Mutating a minibinder against a DUF3304 protein

The target was the DUF3304 domain-containing protein from Novosphingobium endophyticum.

Target sequence: MLPVAAFLGSSIPAGACIPPTMDVVNRISSVIVEGEFVISDGGAGAGYIVPKRVKKGKRLTRYEVRWDPHEEEKLQSHEIDCMVSIPESGTSEIFYLFRNSNKMFNIIGRAGR

Starting binder: MKRRKVKLSKDYVATITEIDGDVYVQLSRPGEEPDLPFYQFAEPSKEAAIRHVRRAIKKAGKKNRKLLREVLKALEE

Computed backbone of the complex, before any changes:
């Protein structure tokens, strides 16, 4: 079963991203939270997470999140970094957050249920 | 925690953060660093971060290879 799947698998196409080192992601995350992601202003790369369960870090009413909103950079990121696609608004997952500033976080990892 | 910013070009800045040996790298546009990264990764050491970038260079197209070589230089400081 596994050998047949591996046998049929071709090498990853050029431009495939590099998977993140999850042990490091766990260590450097200031917050690990299960919750709902909500886009507040997609054109400005702004949203927040409403926590359901905080696995690591201080519990807040919500976690303000920022990302690069530029469409051109998506192609570049796709080639290089697997760590973070920005989820659809309403997505409930486990989020790994790095605190860049007093009020803002970056999503540095995601895990489904 | 030690953080430094390195200008890679007129268009891009790397922010390199060291946390207890772990290395976190974020690439941003000038004035948006580090809050709006378009590329980011984390590794357990400087050497691992260098290996990460070398692997990314092998996968990258011509434009991205040029950018990643500047990131490599910044890490090797």

Every structure here, and every gain, loss or tie in binding, was a computational estimate rather than a measurement.

1. The first candidate was N64→D/L67→F, in the binder's second helix. N64 rested against target I80, while L67 made no lasting contact. According to the prediction, the pair made the binder worse at holding the target, so the starting design remained the parent sequence. D64 met target L75 and hydrogen-bonded to the Q76 backbone, and F67 only grazed L75. Elsewhere, binder E43 lost its hydrogen bond to target T21, so small local gains may have disturbed the wider fit.

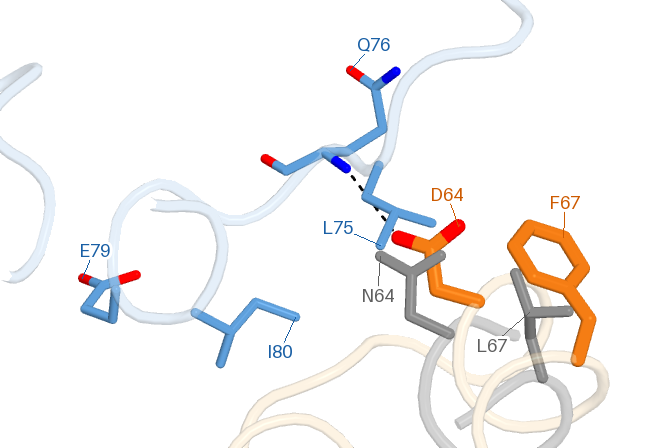
N64→D/L67→F near target L75, Q76 and I80, with old side chains gray, new ones orange and target residues blue. In every panel, a dashed line is a polar contact in that particular model; only those that persist from model to model count as bonds in the text.

2. Next came A42→V, in the binder's fourth strand, where alanine touched target V24. In terms of predicted binding, this was an improvement, and it became the parent sequence. Valine reached V24, V25 and I28 on a target helix. Its extra methyl groups probably filled out this hydrophobic patch, outweighing the loss of a hydrogen bond between binder R3 and target N100.

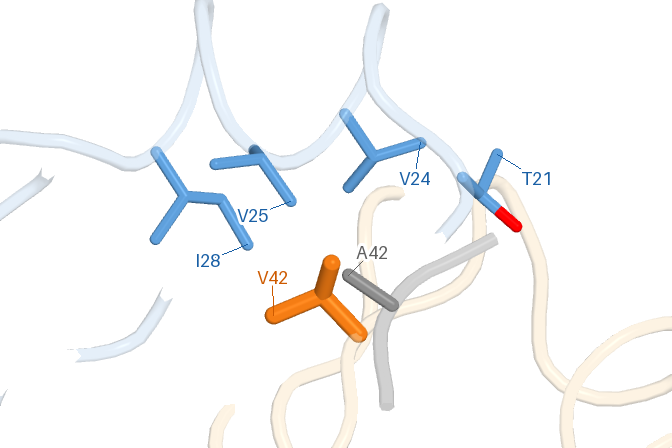
A42→V beside target V24, V25 and I28.

3. Y24→F/L27→K changed the third strand. Y24 lay against target F98 and I108 and hydrogen-bonded to N106, while L27 brushed target L75. The pair was predicted to disfavor binding strongly and was dropped. No reliable bound arrangement emerged. Removing the tyrosine hydroxyl or replacing a hydrophobic side chain with a charged one could each have been responsible.

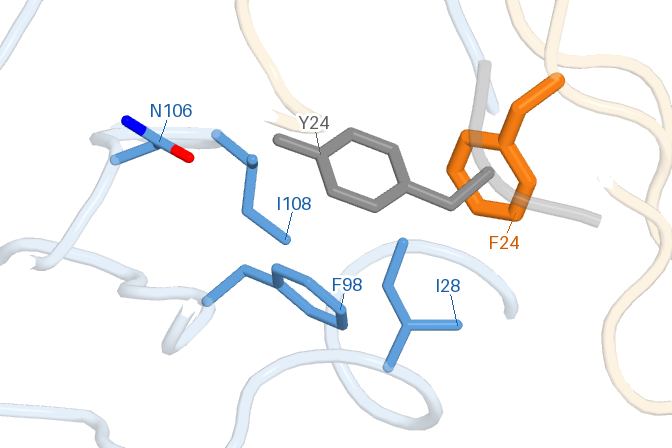
Y24→F with target F98, N106 and I108.

4. Y39→F removed a hydroxyl from the fourth strand, where tyrosine touched target L75 and Q76 and hydrogen-bonded to D81. Modeling suggested that the binder retained its affinity, and the parent sequence stayed. Phenylalanine lay against L75 and D81 without the hydrogen bond, while binder R3 regained its bond to target N100. The ring apparently sufficed in this setting.

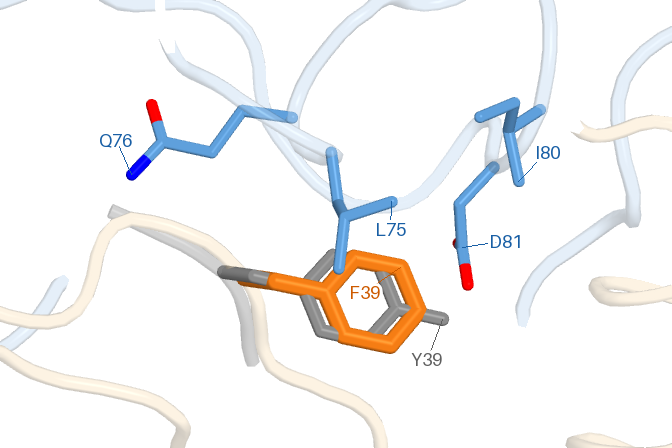
Y39→F among target L75, Q76 and D81.

5. L36→E/A56→V paired a loop position contacting target R66 and W67 with a first-helix position grazing target I18 and I80. When this was modeled, the complex was greatly destabilized, and the candidate was discarded. E36 kept only W67, forming no salt bridge with R66, and V56 barely reached I80. Leucine may have suited the nonpolar parts of R66 and W67 better, though the valine could also have contributed.

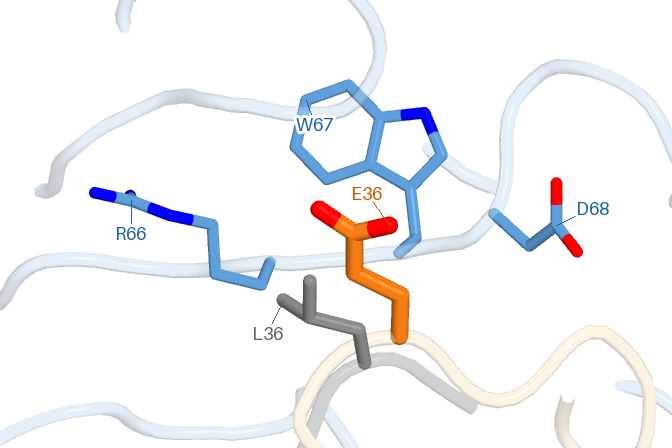
L36→E beside target R66 and W67.

6. Q40→H/E43→R altered the fourth strand. Q40 hydrogen-bonded to the target backbone at Q76 and I107, and E43 to target T21. The pair was evaluated for its effect on binding, and the computed call was favorable, making it the new parent sequence. The old bonds gave way to H40 lying against target M83, and R43 against P20 with a hydrogen bond to the I18 backbone. Arginine's length and hydrogen-bond donors plausibly suited that target loop, but neither mutation was tested alone. Binder D35 also gained contacts with target R66 and M104.

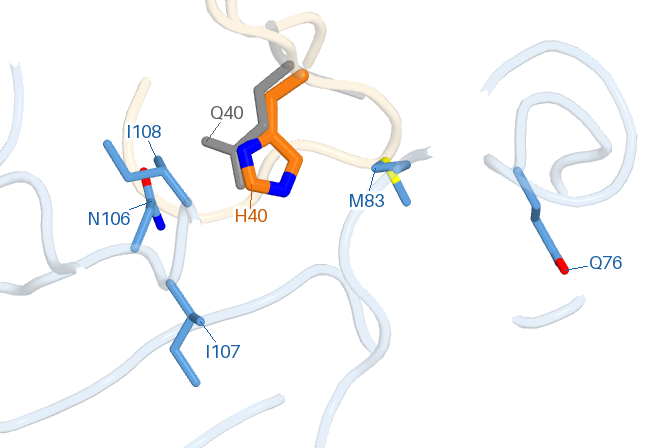
Q40→H with target Q76, M83 and I107.

7. In Y39→F/N64→M, the outgoing tyrosine now touched target L75, I80 and M83, and the asparagine touched L75. The prediction was that the binder became far worse at holding the target, so neither mutation was kept. F39 shifted to target S77, I80 and D81, and M64 moved to I80. Both had let go of L75, and binder D35 lost target R66 and M104, suggesting a disturbance that spread across the interface.

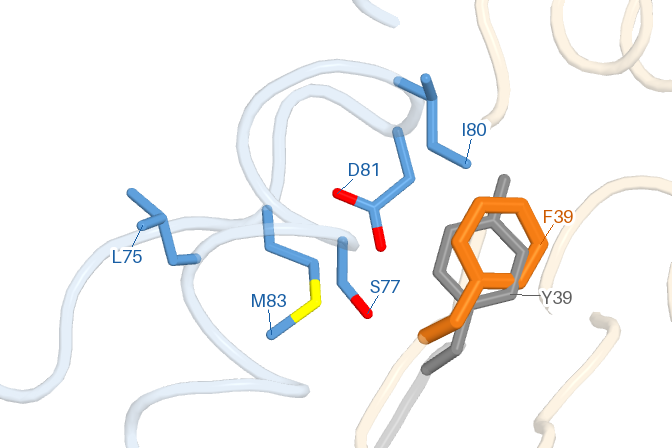
Y39→F near target L75, I80, D81 and M83.

8. V53→A/N64→M combined the same replacement of N64, on target L75, with a smaller residue at a first-helix site that had no steady target contact. For predicted binding, this was a step backward from the parent sequence. A53 stayed out of contact and M64 again moved to target I80. Binder Q26 and D35 both lost hydrogen bonds to target N106, which new hydrophobic contact apparently could not offset.

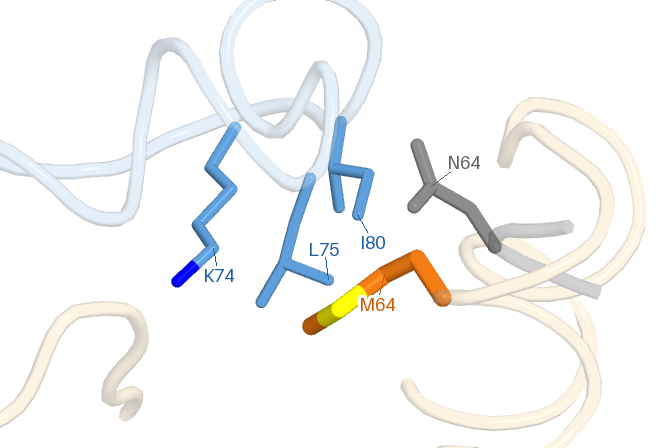
N64→M near target L75 and I80.

9. Y39→F was then tried alone in the current parent sequence, where the tyrosine met target L75, I80 and M83. In the model, it disfavored binding and was set aside. F39 kept I80 and M83 but lost L75, and binder K59 lost its hydrogen bond to the target G15 backbone. Since this mutation had been neutral in candidate 4, the hydroxyl's value seemed to depend on its surroundings, perhaps through how it positioned the ring.

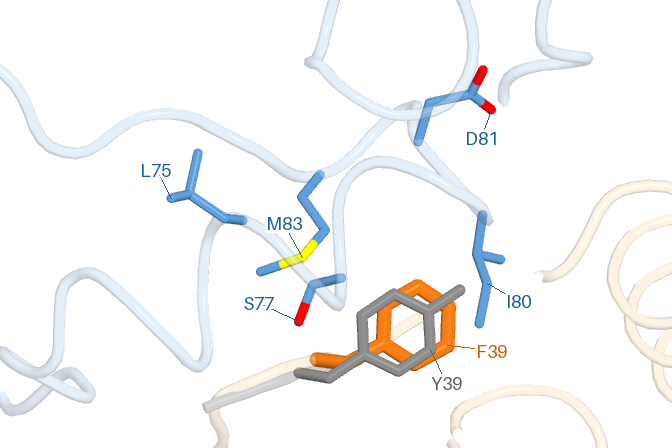
Y39→F with target L75, I80 and M83.

10. L67→F enlarged a second-helix residue that had no persistent contact with the target. Modeling suggested that the binder lost a great deal of affinity, and leucine stayed. Phenylalanine made no steady contact either, so the contacts did not explain the result. Strain within the binder's own fold was one possibility.

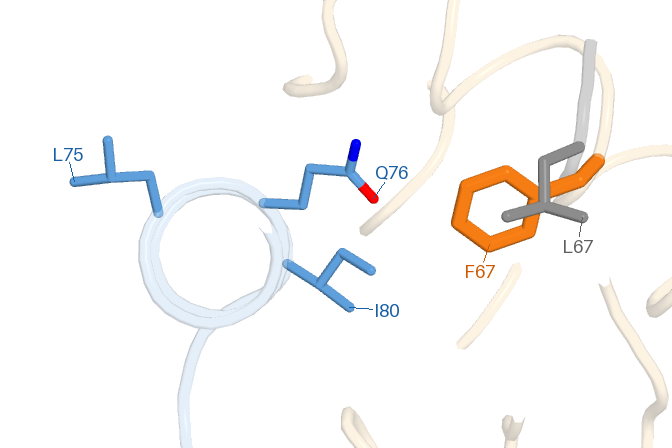
L67→F with target L75, Q76 and I80.

11. D35→Y replaced a well-connected loop residue. Aspartate formed a salt bridge with target R66, hydrogen-bonded to N102, touched N100 and M104, and made a backbone hydrogen bond with N106. The modeled complex was destabilized, and the candidate was dropped. Tyrosine kept the backbone bond and lay against R66, N100 and N102, but lost the salt bridge, the N102 bond and M104. A small carboxylate probably matched these polar partners better than a ring.

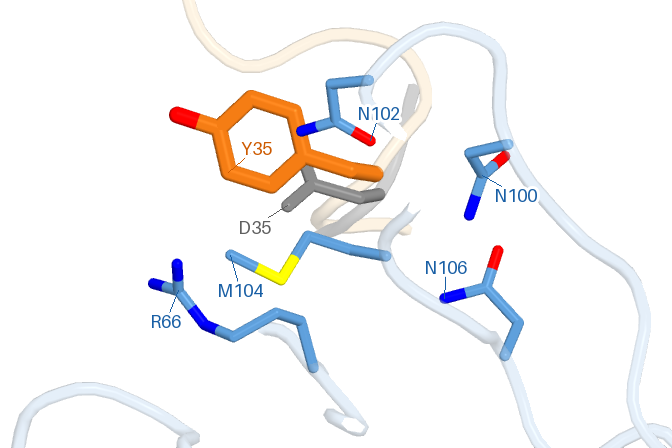
D35→Y among target R66, N100, N102 and N106.

12. P34→E changed the neighboring loop residue, which only skimmed target N100 and N106. The computed verdict on binding was unfavorable, so proline remained. E34 gained backbone hydrogen bonds with target N100 and S101, but binder D35 lost its packing on R66 and its bond to N102. Proline's rigidity may have held the loop in a shape that served D35.

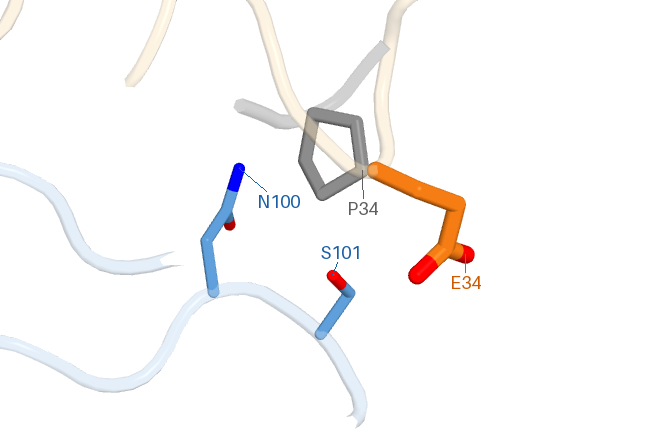
P34→E beside target N100 and S101.

13. I19→V/R43→Q shortened a second-strand residue that brushed target F98, along with the arginine holding target P20 and the I18 backbone. According to the prediction, the binder became worse at holding the target, and the parent sequence stood. V19 found target I28, but Q43 merely grazed V24. Glutamine may have been too short to reach the target loop, though its effect was not isolated.

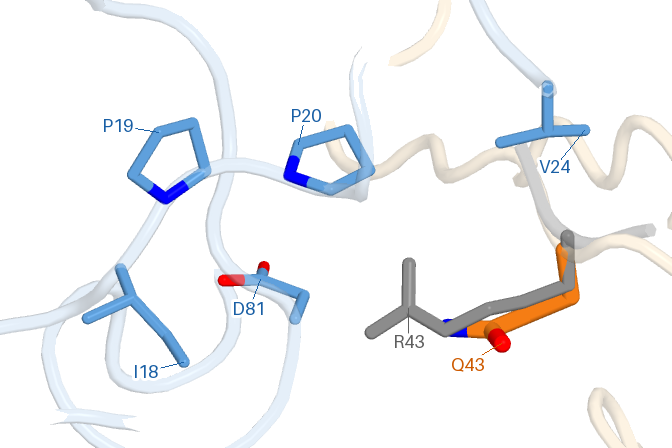
R43→Q near target I18, P20 and V24.

14. D22→F/D35→Y exchanged two aspartates for aromatic residues. D22, in the third strand, touched target V24 and I28 and formed a salt bridge with R27, while D35 formed one with target R66. In predicted binding, this was a large step backward and was discarded. F22 lay against V24, R27 and I28, and Y35 kept only N100 and the N106 backbone bond. Both salt bridges were gone, as was binder Y24's bond to N106. The drop exceeded that for D35→Y alone, suggesting that D22's charge mattered too.

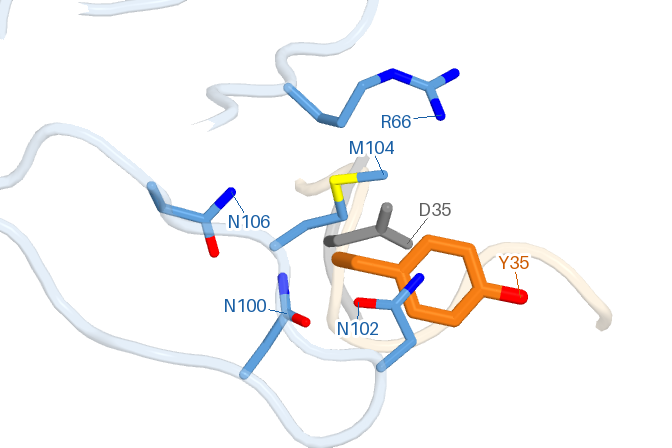
D35→Y with target R66, N100 and N106.

15. R55→K kept the positive charge at a first-helix position resting on target I18. The mutation was predicted to disfavor binding, and arginine was retained. Lysine scarcely reached I18, and binder K59 lost its bond to the target G15 backbone. Arginine's longer, flat-ended side chain probably offered packing that charge alone could not replace.

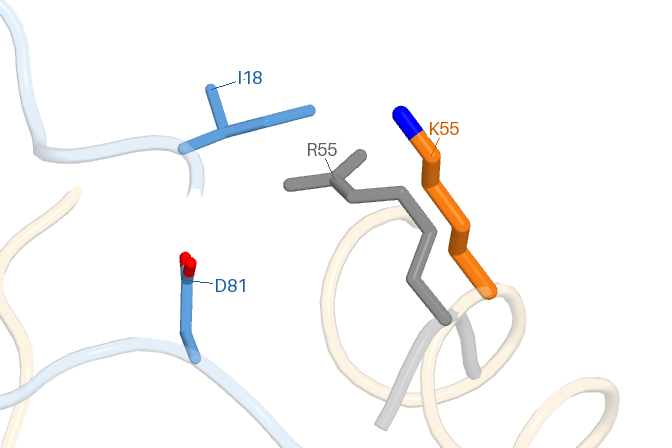
R55→K near target I18 and D81.

16. F38→Q/K59→E replaced a fourth-strand ring lying against target D68 and L75, and the first-helix lysine bonded to the target G15 backbone. Modeling suggested a large loss of affinity, so neither was carried forward. Q38 hydrogen-bonded to target D68 and E73 but lost L75, while E59 only grazed A14 and G15. Glutamate cannot donate a hydrogen bond as lysine does, and the new polar contacts apparently did not repay these losses.

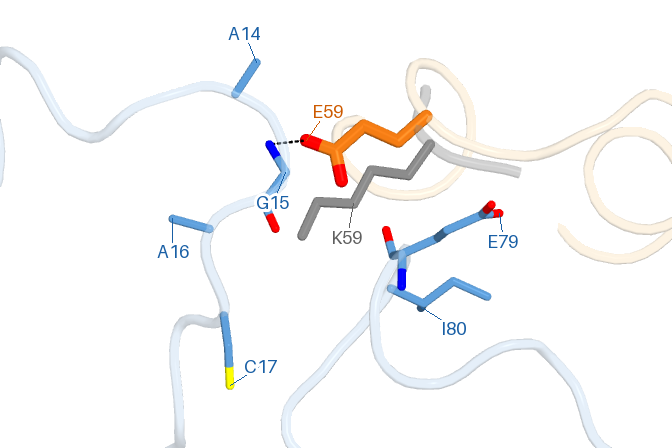
K59→E near target A14 and G15.

17. R43→E/H52→E put acids in place of the arginine on target I18 and P20 and a first-helix histidine that brushed target D81. When this was modeled, the complex was severely destabilized, and the candidate was set aside. No dependable binding geometry was found. Losing arginine's hold and adding negative charge near D81 were both plausible causes.

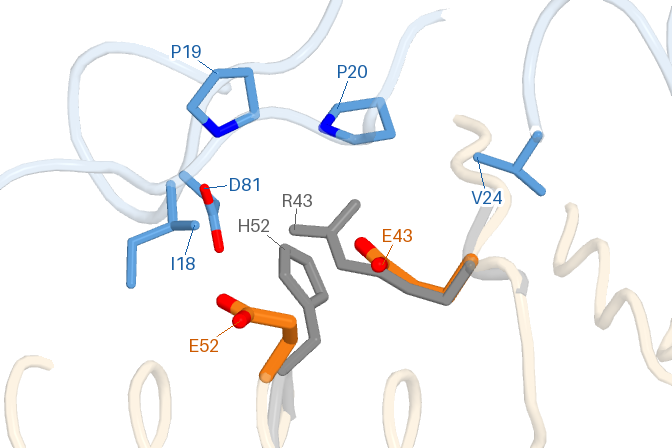
R43→E/H52→E laid onto the parent sequence's pose, with target I18, P20 and D81.

18. L36→F/R43→L changed the loop leucine on target R66 and W67 and, again, the arginine on target I18 and P20. The computed call on binding was strongly unfavorable, and the parent sequence stayed. F36 kept the same partners, whereas L43 only skimmed target V24. The missing loop contacts pointed to position 43, although the bulkier ring could have shared the blame.

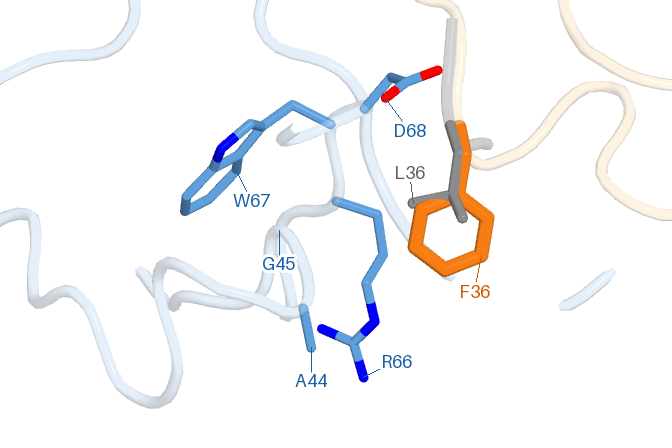
L36→F beside target R66 and W67.

19. V42→A/R43→E restored two starting residues. V42 sat against target P20, V25, I28 and I108, and R43 held P20 and the I18 backbone. The prediction was a binder far worse at holding the target, so the pair was dropped. A42 barely reached target V24 and I28, and E43 only grazed V24. This end of the strand had probably lost most of its grip, and H40 alone did not preserve the earlier gains.

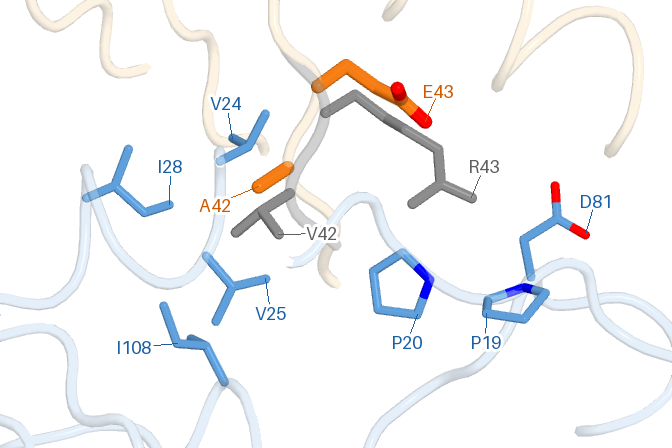
V42→A/R43→E with target P20, V24, V25 and I28.

The best design by prediction was candidate 6, carrying Q40→H/A42→V/E43→R.

Final binder: MKRRKVKLSKDYVATITEIDGDVYVQLSRPGEEPDLPFYHFVRPSKEAAIRHVRRAIKKAGKKNRKLLREVLKALEE

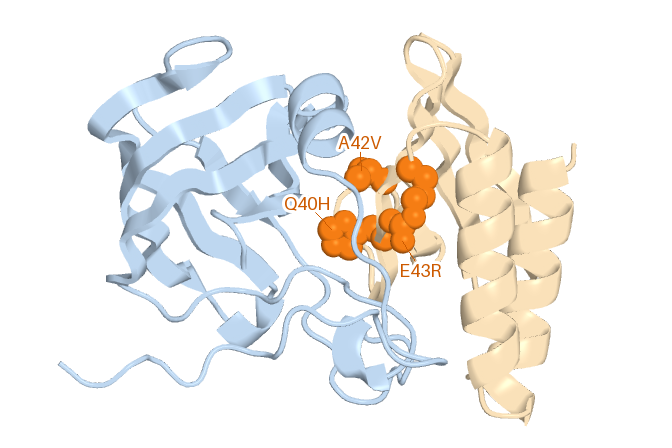
The final complex, with the target pale blue, the binder pale orange and side chains that differ from the start as orange spheres.

For this target, the predictions favored an interface built around the binder's fourth strand. The clearest gain came from valine at 42, a branched hydrophobic residue against target V25 and I28. Arginine at 43, reaching the target's I18 backbone, and histidine at 40, on M83, were favored as a pair. Tyrosine at 39 was preferred near target L75, I80 and M83, as was arginine at 55 on target I18. In the binder loop, the models favored rigid P34 and acidic D35 facing target R66.

Evidence from paired mutations also supported keeping binder D22 for target R27, Y24 for F98 and N106, hydrophobic L36 and F38 for W67 and L75, and K59 for the G15 backbone. The predictions argued against trading salt bridges for aromatic rings, shortening the arginines, adding acids at 52 or 59, and placing phenylalanine at 67, even though that position made no steady contact with the target.